# Dressing a Basic Helix: A Minibinder Against an HMA Domain

The target is an HMA domain-containing protein from Actinomycetes, a member of a family best known for binding metal ions. The site poses a mixed chemical problem. One target helix presents R20, K23 and R27, all positively charged, with the small nonpolar V24 among them. Nearby lie the broad aromatic ring of W64, the polar Q67, and little A68 and G69. A binder must answer positive charge and cover greasy surface within the same small footprint.

Target sequence: MGQIVTVQVEGMDCAACGRRLQKVLGRLDGVGAVEADHATGAVRVRFDAGRVDAEALAQLAAEWVEQAGFTVTGTDIGGKEVRS

The binder is a 93-residue minibinder, and this is where it began.

Starting binder sequence: SMSKEEIFAYVKENEHELDRVFRENPEEIIRAFREAMIAAGAPEGAEAFSDERLRNMSIYDLFIIFDAYVDDDDPASPEAMRAFYAAVERKRQ

Predicted complex (target, then binder):
Amino acid sequence: MGQIVTVQVEGMDCAACGRRLQKVLGRLDGVGAVEADHATGAVRVRFDAGRVDAEALAQLAAEWVEQAGFTVTGTDIGGKEVRS
Amino acid sequence: SMSKEEIFAYVKENEHELDRVFRENPEEIIRAFREAMIAAGAPEGAEAFSDERLRNMSIYDLFIIFDAYVDDDDPASPEAMRAFYAAVERKRQ
């Protein structure tokens, strides 16, 4: 089952900014997909919880967002995909 | 010639040594990073980070940032990344 970390970001005000965050975060260990929505400021990071610790990933993702010049206003660890 | 993925793999494998090179030659490596970014057609990426911020990154982080700012579809992009890599490698020797 994959897990999601959501990073709420302030200052991501264009599509190019979102794409950069997607590329940066997509290089992190265990990350499978990244979706950045510049309209809402939400960055959703899908990852393999068997490879990386969710709390460690949330912290690392937030650090990268801050390094990229944006402001993190929140993080959330949640949302497991239901397999059927 | 090395692909982007081959460069990432090599830098990861050799991160300790290459990061030491970066710590010993920060201004030269940062200059090479910014010049390669401009050559790749991404001048906004060359000025996106202060020298202080770049100095606090690892060498692998610099390659991540480079890739994030360049256009994957531009054939100049992998050539510019190889040029940055070559500049780092030259300082290693």
């Amino acid at each position: 089952m994959g897990q999601i970390v959501t990073v709420q970001v302030e200052g991501m005000d264009c599509a190019a900014c979102g794409r950069r965050l997607q590329k940066v975060l997509g290089r992190l260990d265990g990350v499978g997909a990244v979706e950045a929505d510049h309209a809402t400021g939400a960055v959703r990071v899908r990852f393999d919880a068997g490879r990386v610790d969710a709390e460690a990933l949330a912290q690392l993702a937030a650090e990268w967002v801050e390094q990229a010049g944006f402001t993190v206003t929140g993080t959330d660890i949640g949302g497991k995909e239901v397999r059927s | 010639s090395m692909s982007k993925e081959e460069i990432f793999a090599y830098v990861k494998e050799n991160e300790h040594e290459l990061d030491r090179v970066f710590r010993e030659n920060p201004e030269e490596i940062i200059r090479a990073f910014r010049e390669a970014m401009i050559a790749a057609g991404a001048p906004e990426g060359a000025e996106a980070f202060s020298d202080e911020r770049l100095r606090n990154m690892s060498i692998y982080d610099l390659f991540i940032i480079f890739d994030a700012y360049v256009d994957d579809d531009d054939p100049a992009s992998p050539e510019a990344m190889r040029a940055f890599y070559a500049a780092v490698e030259r300082k290693r020797q």

Nothing here was measured: the structures are models, and each verdict on binding comes from a computed estimate of the interface.

## Trial 1: I65→M

Binding to the target, given I65→M, was predicted to stay about level with the parent sequence, here the starting design. I65, on binder helix 5, lay against target W64. M65 kept that contact and also reached V24 and A68. Both side chains are nonpolar, which may be why the swap was tolerated. The parent sequence stayed as it was.

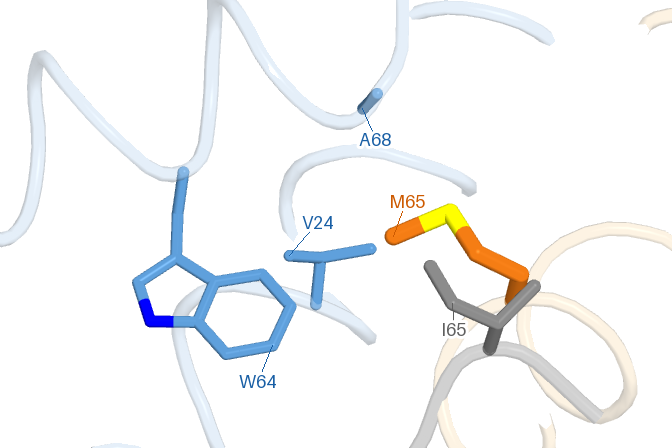
Close-up of I65→M, old side chain gray, new one orange, with target residues V24, W64 and A68 in blue. Each close-up shows one of several predicted models, with close polar atoms joined by dashes; a bond that most other predictions lack is treated as absent in the text.

## Trial 2: V11→I

The model said V11→I left the interface about as strong as before. V11 sits on binder helix 1 and had no steady contact with the target; neither did I11. One extra carbon group away from the interface plausibly had little to change. The parent sequence was kept.

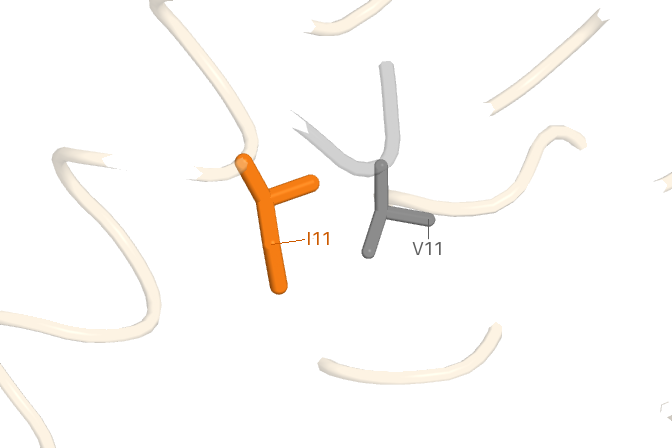
Close-up of V11→I, with no target residue close enough to be drawn.

## Trial 3: F49→K

On this prediction, F49→K would make binding weaker. F49, in a binder loop, rested against target Q67. With K49 the model offered no trustworthy placement, so its new contacts can't be read. A likely factor is the loss of a nonpolar aromatic surface to a charged chain. The parent sequence stood.

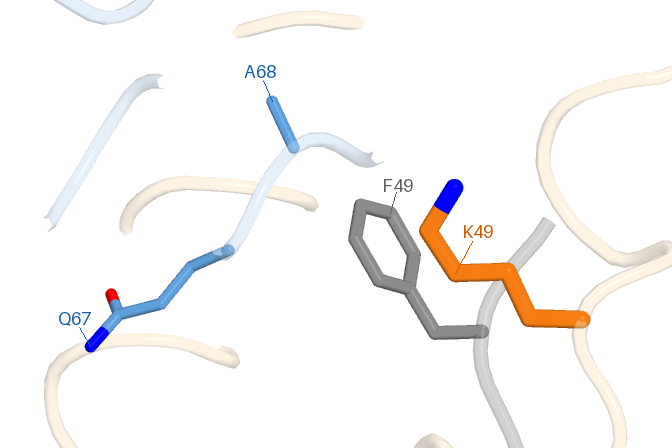
Close-up of F49→K, with target residues Q67 and A68.

## Trial 4: I64→V

Under I64→V, the interface was predicted to become stronger, and the mutation was carried forward. Position 64, on binder helix 5, faces target V24, R27 and W64. V64 touched the same residues as I64 had, so the contacts don't explain the gain. V is slightly smaller and still nonpolar, and perhaps it simply fitted better.

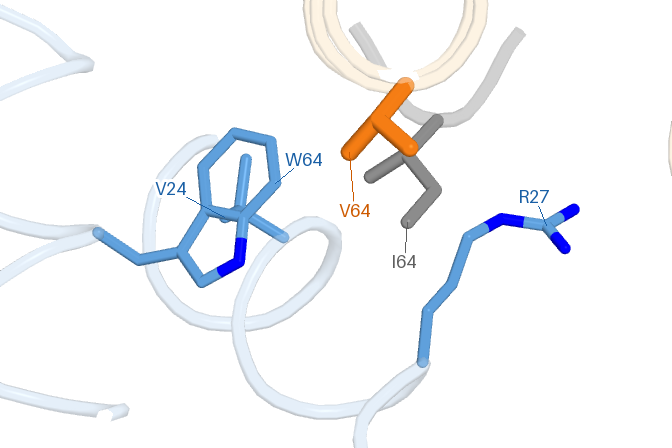
Close-up of I64→V, with target residues V24, R27 and W64.

## Trial 5: R53→Y

R53→Y was the next mutation, and its predicted consequence was far weaker binding than the parent sequence, which now carried V64. On binder helix 4, the R53 side chain hydrogen-bonded to the target's backbone at E66 and Q67. Y53 had no reliable modelled position. Losing a long, charged side chain that served those backbone groups is a plausible cause. The parent sequence was unchanged.

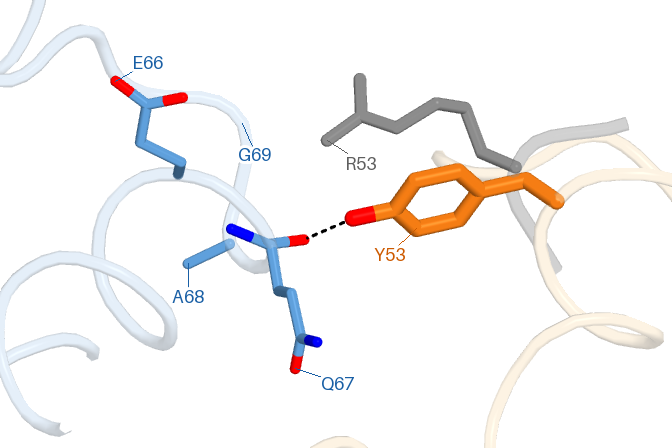
Close-up of R53→Y, with target residues E66, Q67, A68 and G69.

## Trial 6: F8→Q

The binder carrying F8→Q was predicted to fall far short of the parent sequence. F8, on binder helix 1, laid its ring against target R27. For Q8 the model settled on no dependable arrangement. The amide is polar and has no aromatic ring, so it probably could not replace that contact. The mutation was dropped.

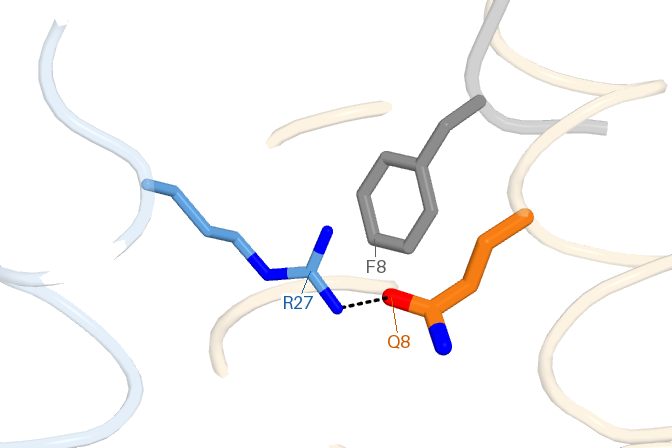
Close-up of F8→Q, with target residue R27.

## Trial 7: F49→N

Binding, given F49→N, was predicted to drop. In this parent sequence, F49 lay on target A68. The N49 side chain instead hydrogen-bonded to the backbone of Q67, while binder Y69 gained contact with A68, including a hydrogen bond to its backbone. Those gains evidently did not compensate in the model; as with K49, the missing nonpolar ring may be the reason. The parent sequence remained.

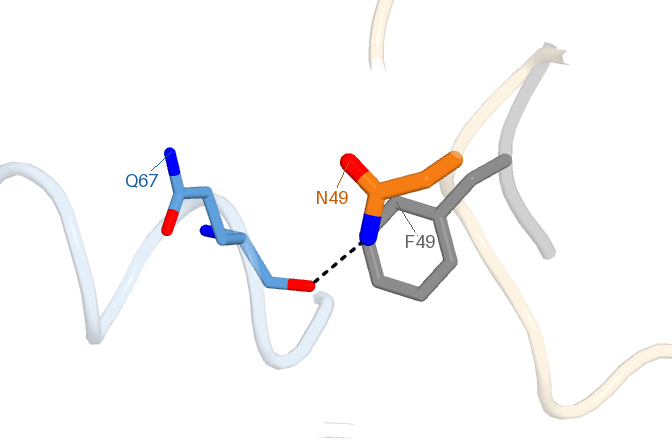
Close-up of F49→N, the old binder laid onto the new pose, with target residue Q67.

## Trial 8: F8→Y

The model said F8→Y weakened the interface. Y8 still rested on target R27, and binder F49 picked up contact with Q67, but the salt bridge between binder D67 and R27 disappeared. Y keeps the ring and adds a polar hydroxyl, which may have disturbed the charge pairing around R27. The parent sequence kept F8.

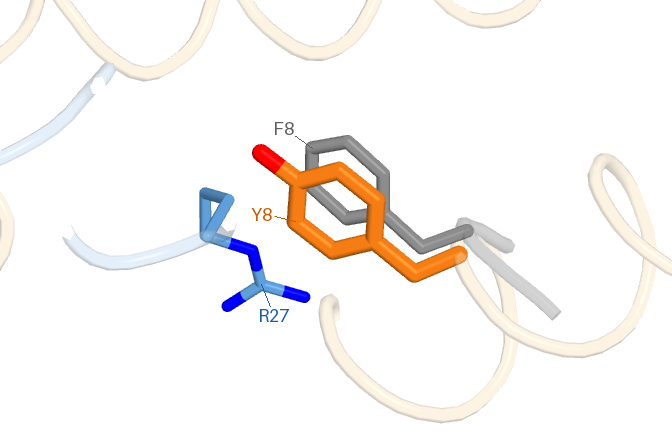
Close-up of F8→Y, with target residue R27.

## Trial 9: V64→K

On this prediction, V64→K would make binding far weaker. V64 had been nestled against target V24, R27 and W64; K64 had no credible modelled pose. The probable trouble is a positive charge placed in a nonpolar spot beside the positive R27. The parent sequence held on to V64.

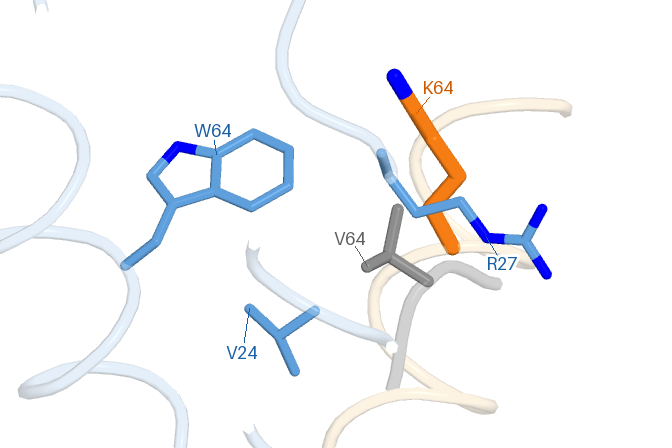
Close-up of V64→K, with target residues V24, R27 and W64.

## Trial 10: F8→M

Under F8→M, the interface was predicted to become weaker. M8 still lay against target R27, so contact alone doesn't account for the decline. M is nonpolar but not aromatic, and the flat ring of F may suit the charged end of R27 better. The parent sequence was retained.

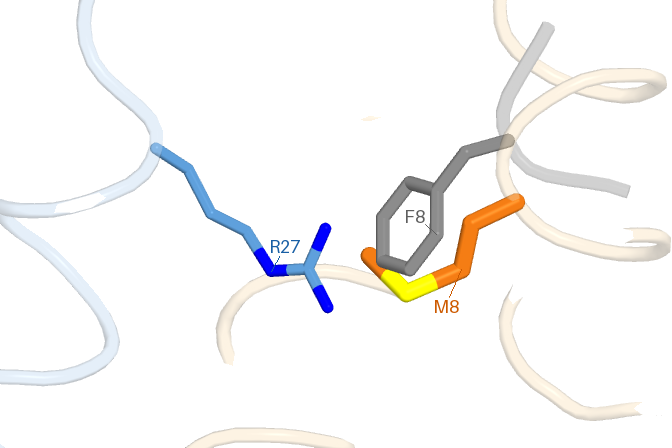
Close-up of F8→M, with target residue R27.

## Trial 11: A39→S

A39→S was the mutation, and its predicted consequence was binding about the same as before. A39, on binder helix 2, had no steady contact with the target, and S39 had none either. A small hydroxyl added away from the interface would be expected to matter little. The parent sequence did not change.

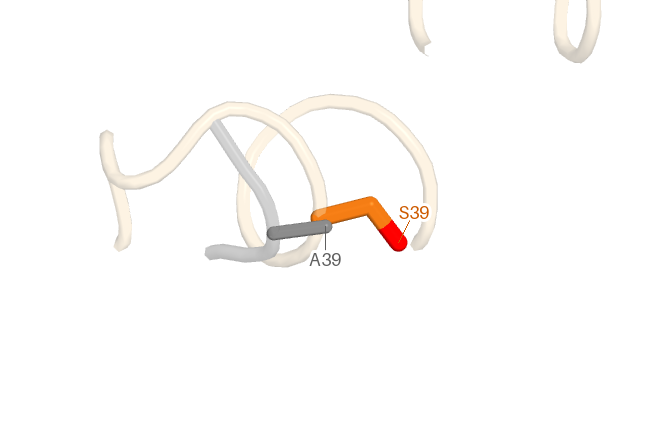
Close-up of A39→S, with no target residue close enough to be drawn.

## Trial 12: M57→T

The binder carrying M57→T was predicted to bind less well than the parent sequence. M57, in a binder loop, covered target Q67. T57 made no steady contact, although binder R53 moved into contact with Q67. T is shorter and more polar, so it likely gave up the surface M had covered. M57 stayed.

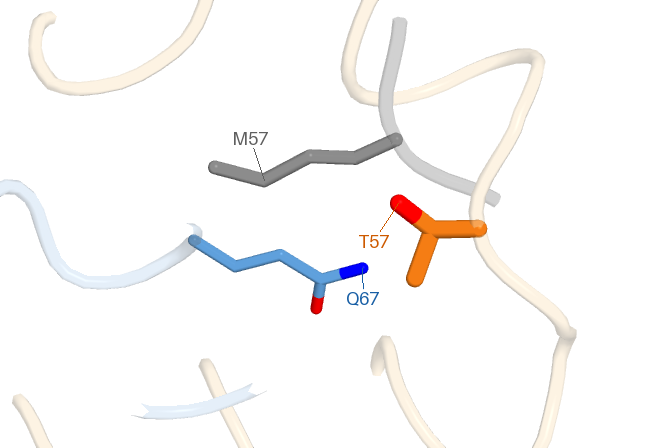
Close-up of M57→T, with target residue Q67.

## Trial 13: D72→W

Binding, given D72→W, was predicted to drop sharply. D72, in a binder loop, formed a salt bridge with target K23. W72 came without a reliable pose. W is large and uncharged, so it could not offer K23 the negative partner it had lost, a likely part of the cost. The parent sequence kept D72.

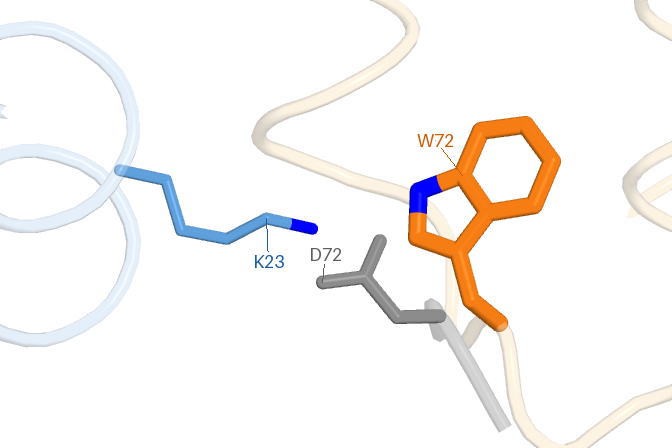
Close-up of D72→W, the variant laid onto the earlier design's pose, with target residue K23.

## Trial 14: D61→Q

The model said D61→Q strengthened the interface greatly, and the mutation joined the parent sequence. D61, on binder helix 5, had sat against target W64. Q61 hydrogen-bonded to Q67 instead. Elsewhere, binder K12 formed a salt bridge with target D29 and Y60 moved onto W64, while I65 left W64. Trading a charge for a neutral amide may suit a site beside W64 and Q67, but the shifts elsewhere can't be separated from it.

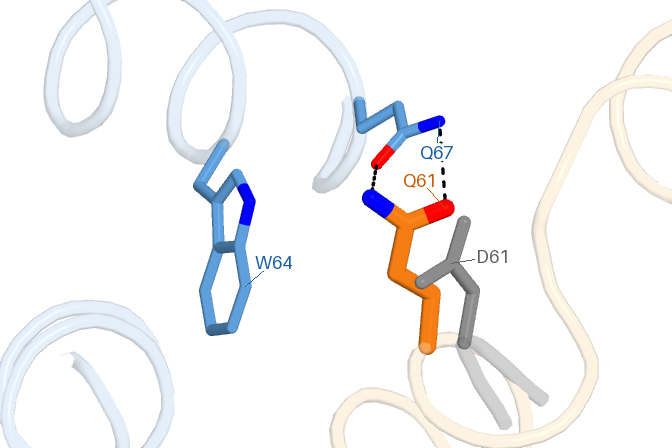
Close-up of D61→Q, with target residues W64 and Q67.

## Trial 15: I65→M

On this prediction, I65→M would make binding stronger, and this time the mutation was carried forward. The parent sequence now had V64 and Q61, and its I65 touched only target A68. M65 reached V24, Q67 and A68, though Q61 lost its hydrogen bond to Q67. The longer, flexible nonpolar chain probably covered more surface. The same swap had been neutral in the starting design, so its value seems to depend on its surroundings.

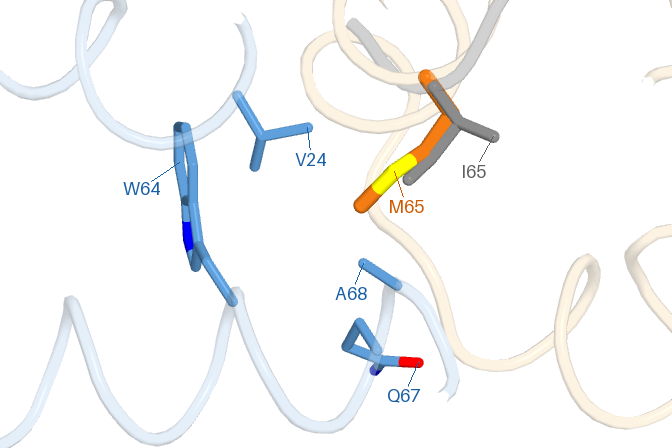
Close-up of I65→M, with target residues V24, W64, Q67 and A68.

## Trial 16: M57→L

Under M57→L, the interface was predicted to become weaker. L57 still covered target Q67, but nearby contacts went: R53's hydrogen bond to the backbone of E66, N56's backbone hydrogen bond to Q67, and M65's contact with Q67. L is nonpolar too, but branched and less flexible than M, which may have unsettled its neighbors. M57 remained in the parent sequence.

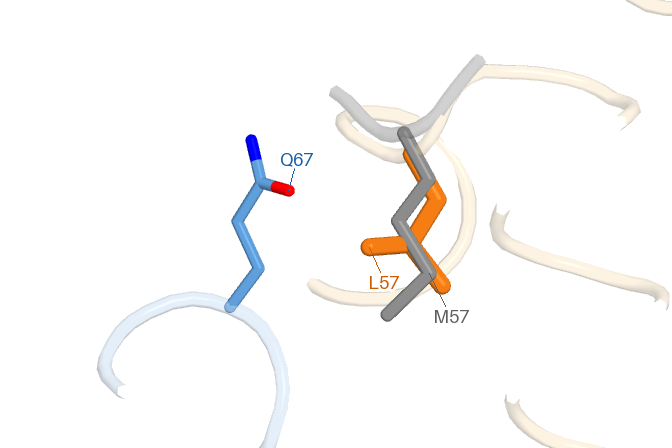
Close-up of M57→L, with target residue Q67.

## Trial 17: F8→Q

F8→Q was tried again, now on the improved parent sequence, and its predicted consequence was weaker binding. Q8 made only marginal contact with target R27, and binder E5 lost its salt bridge to R27. Binder K4 also moved away from R27, which should have eased a repulsion between like charges. As before, a polar amide seems a poor stand-in for the ring. F8 was kept.

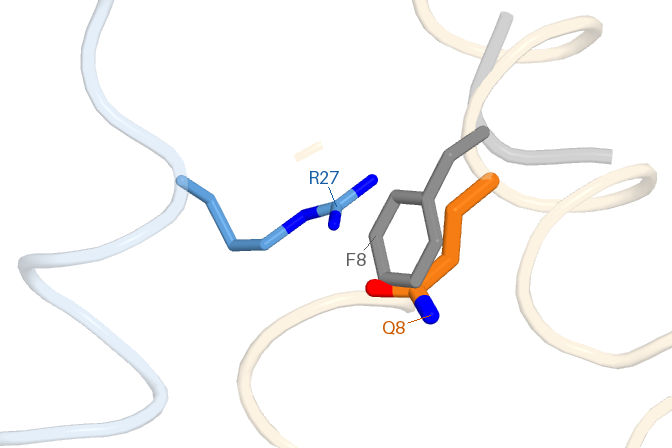
Close-up of F8→Q, with target residue R27.

## Trial 18: Y69→T

The binder carrying Y69→T was predicted to underperform the parent sequence. Y69, on binder helix 5, lay along target R20; T69 scarcely reached it. The salt bridge from binder E44 to R20 and the backbone hydrogen bond from V70 to K23 were lost too, while R53 gained contact with Q67. T is small and has no ring, so it probably left R20 poorly covered. The parent sequence stood.

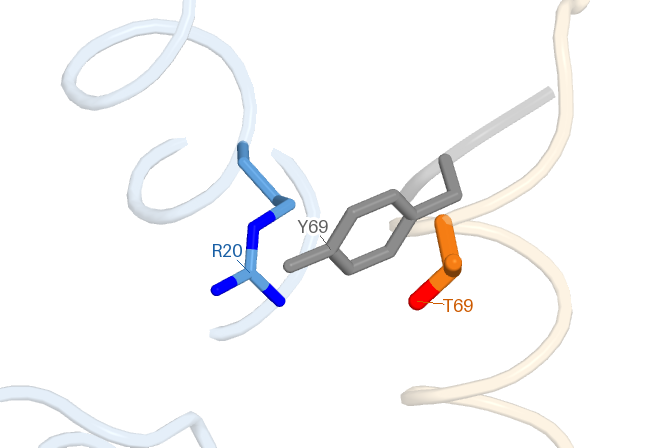
Close-up of Y69→T, with target residue R20.

## The Design That Came Out

The best design overall carries I64→V, D61→Q and I65→M, and its binding is predicted to be far stronger than that of the starting binder.

Final binder sequence: SMSKEEIFAYVKENEHELDRVFRENPEEIIRAFREAMIAAGAPEGAEAFSDERLRNMSIYQLFVMFDAYVDDDDPASPEAMRAFYAAVERKRQ

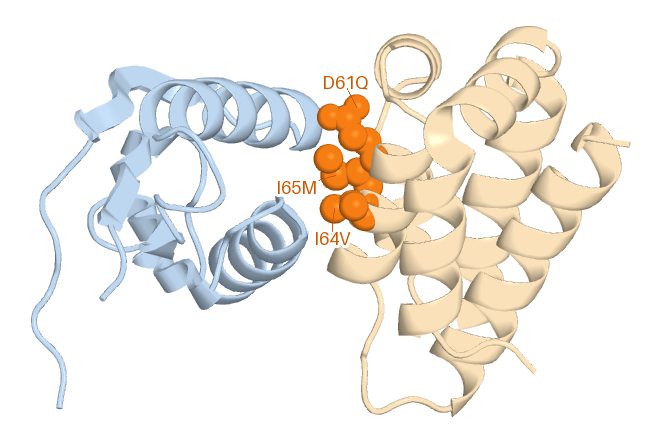
The whole final complex, target pale blue and binder pale orange, with the side chains that differ from the start as orange spheres.

## What This Target Wants From a Binder

The predictions favor acids facing the basic helix. D72 pairs with K23, and replacing it with W was costly. E5, D67 and E44 also answer R27, K23 and R20, though none of them was mutated directly.

Aromatic rings appear to suit the arginines. At position 8, against R27, F was preferred to Q, Y and M, so neither a ring with a hydroxyl nor a nonpolar chain without a ring was enough. Y69 did better than T over R20.

Around V24 and W64, the predictions favor compact, nonpolar V64 and advise against a positive charge there. M65 helped only in the later background. Q61 was far better than D61, but its hydrogen bond to Q67 later vanished without harm to the prediction, so that bond may not be the reason.

Near Q67 and A68, the favored residues are F49 rather than K or N, M57 rather than T or L, and R53, whose side chain reaches the target's backbone, rather than Y. Positions 11 and 39, away from the interface, made little difference with the conservative changes tried.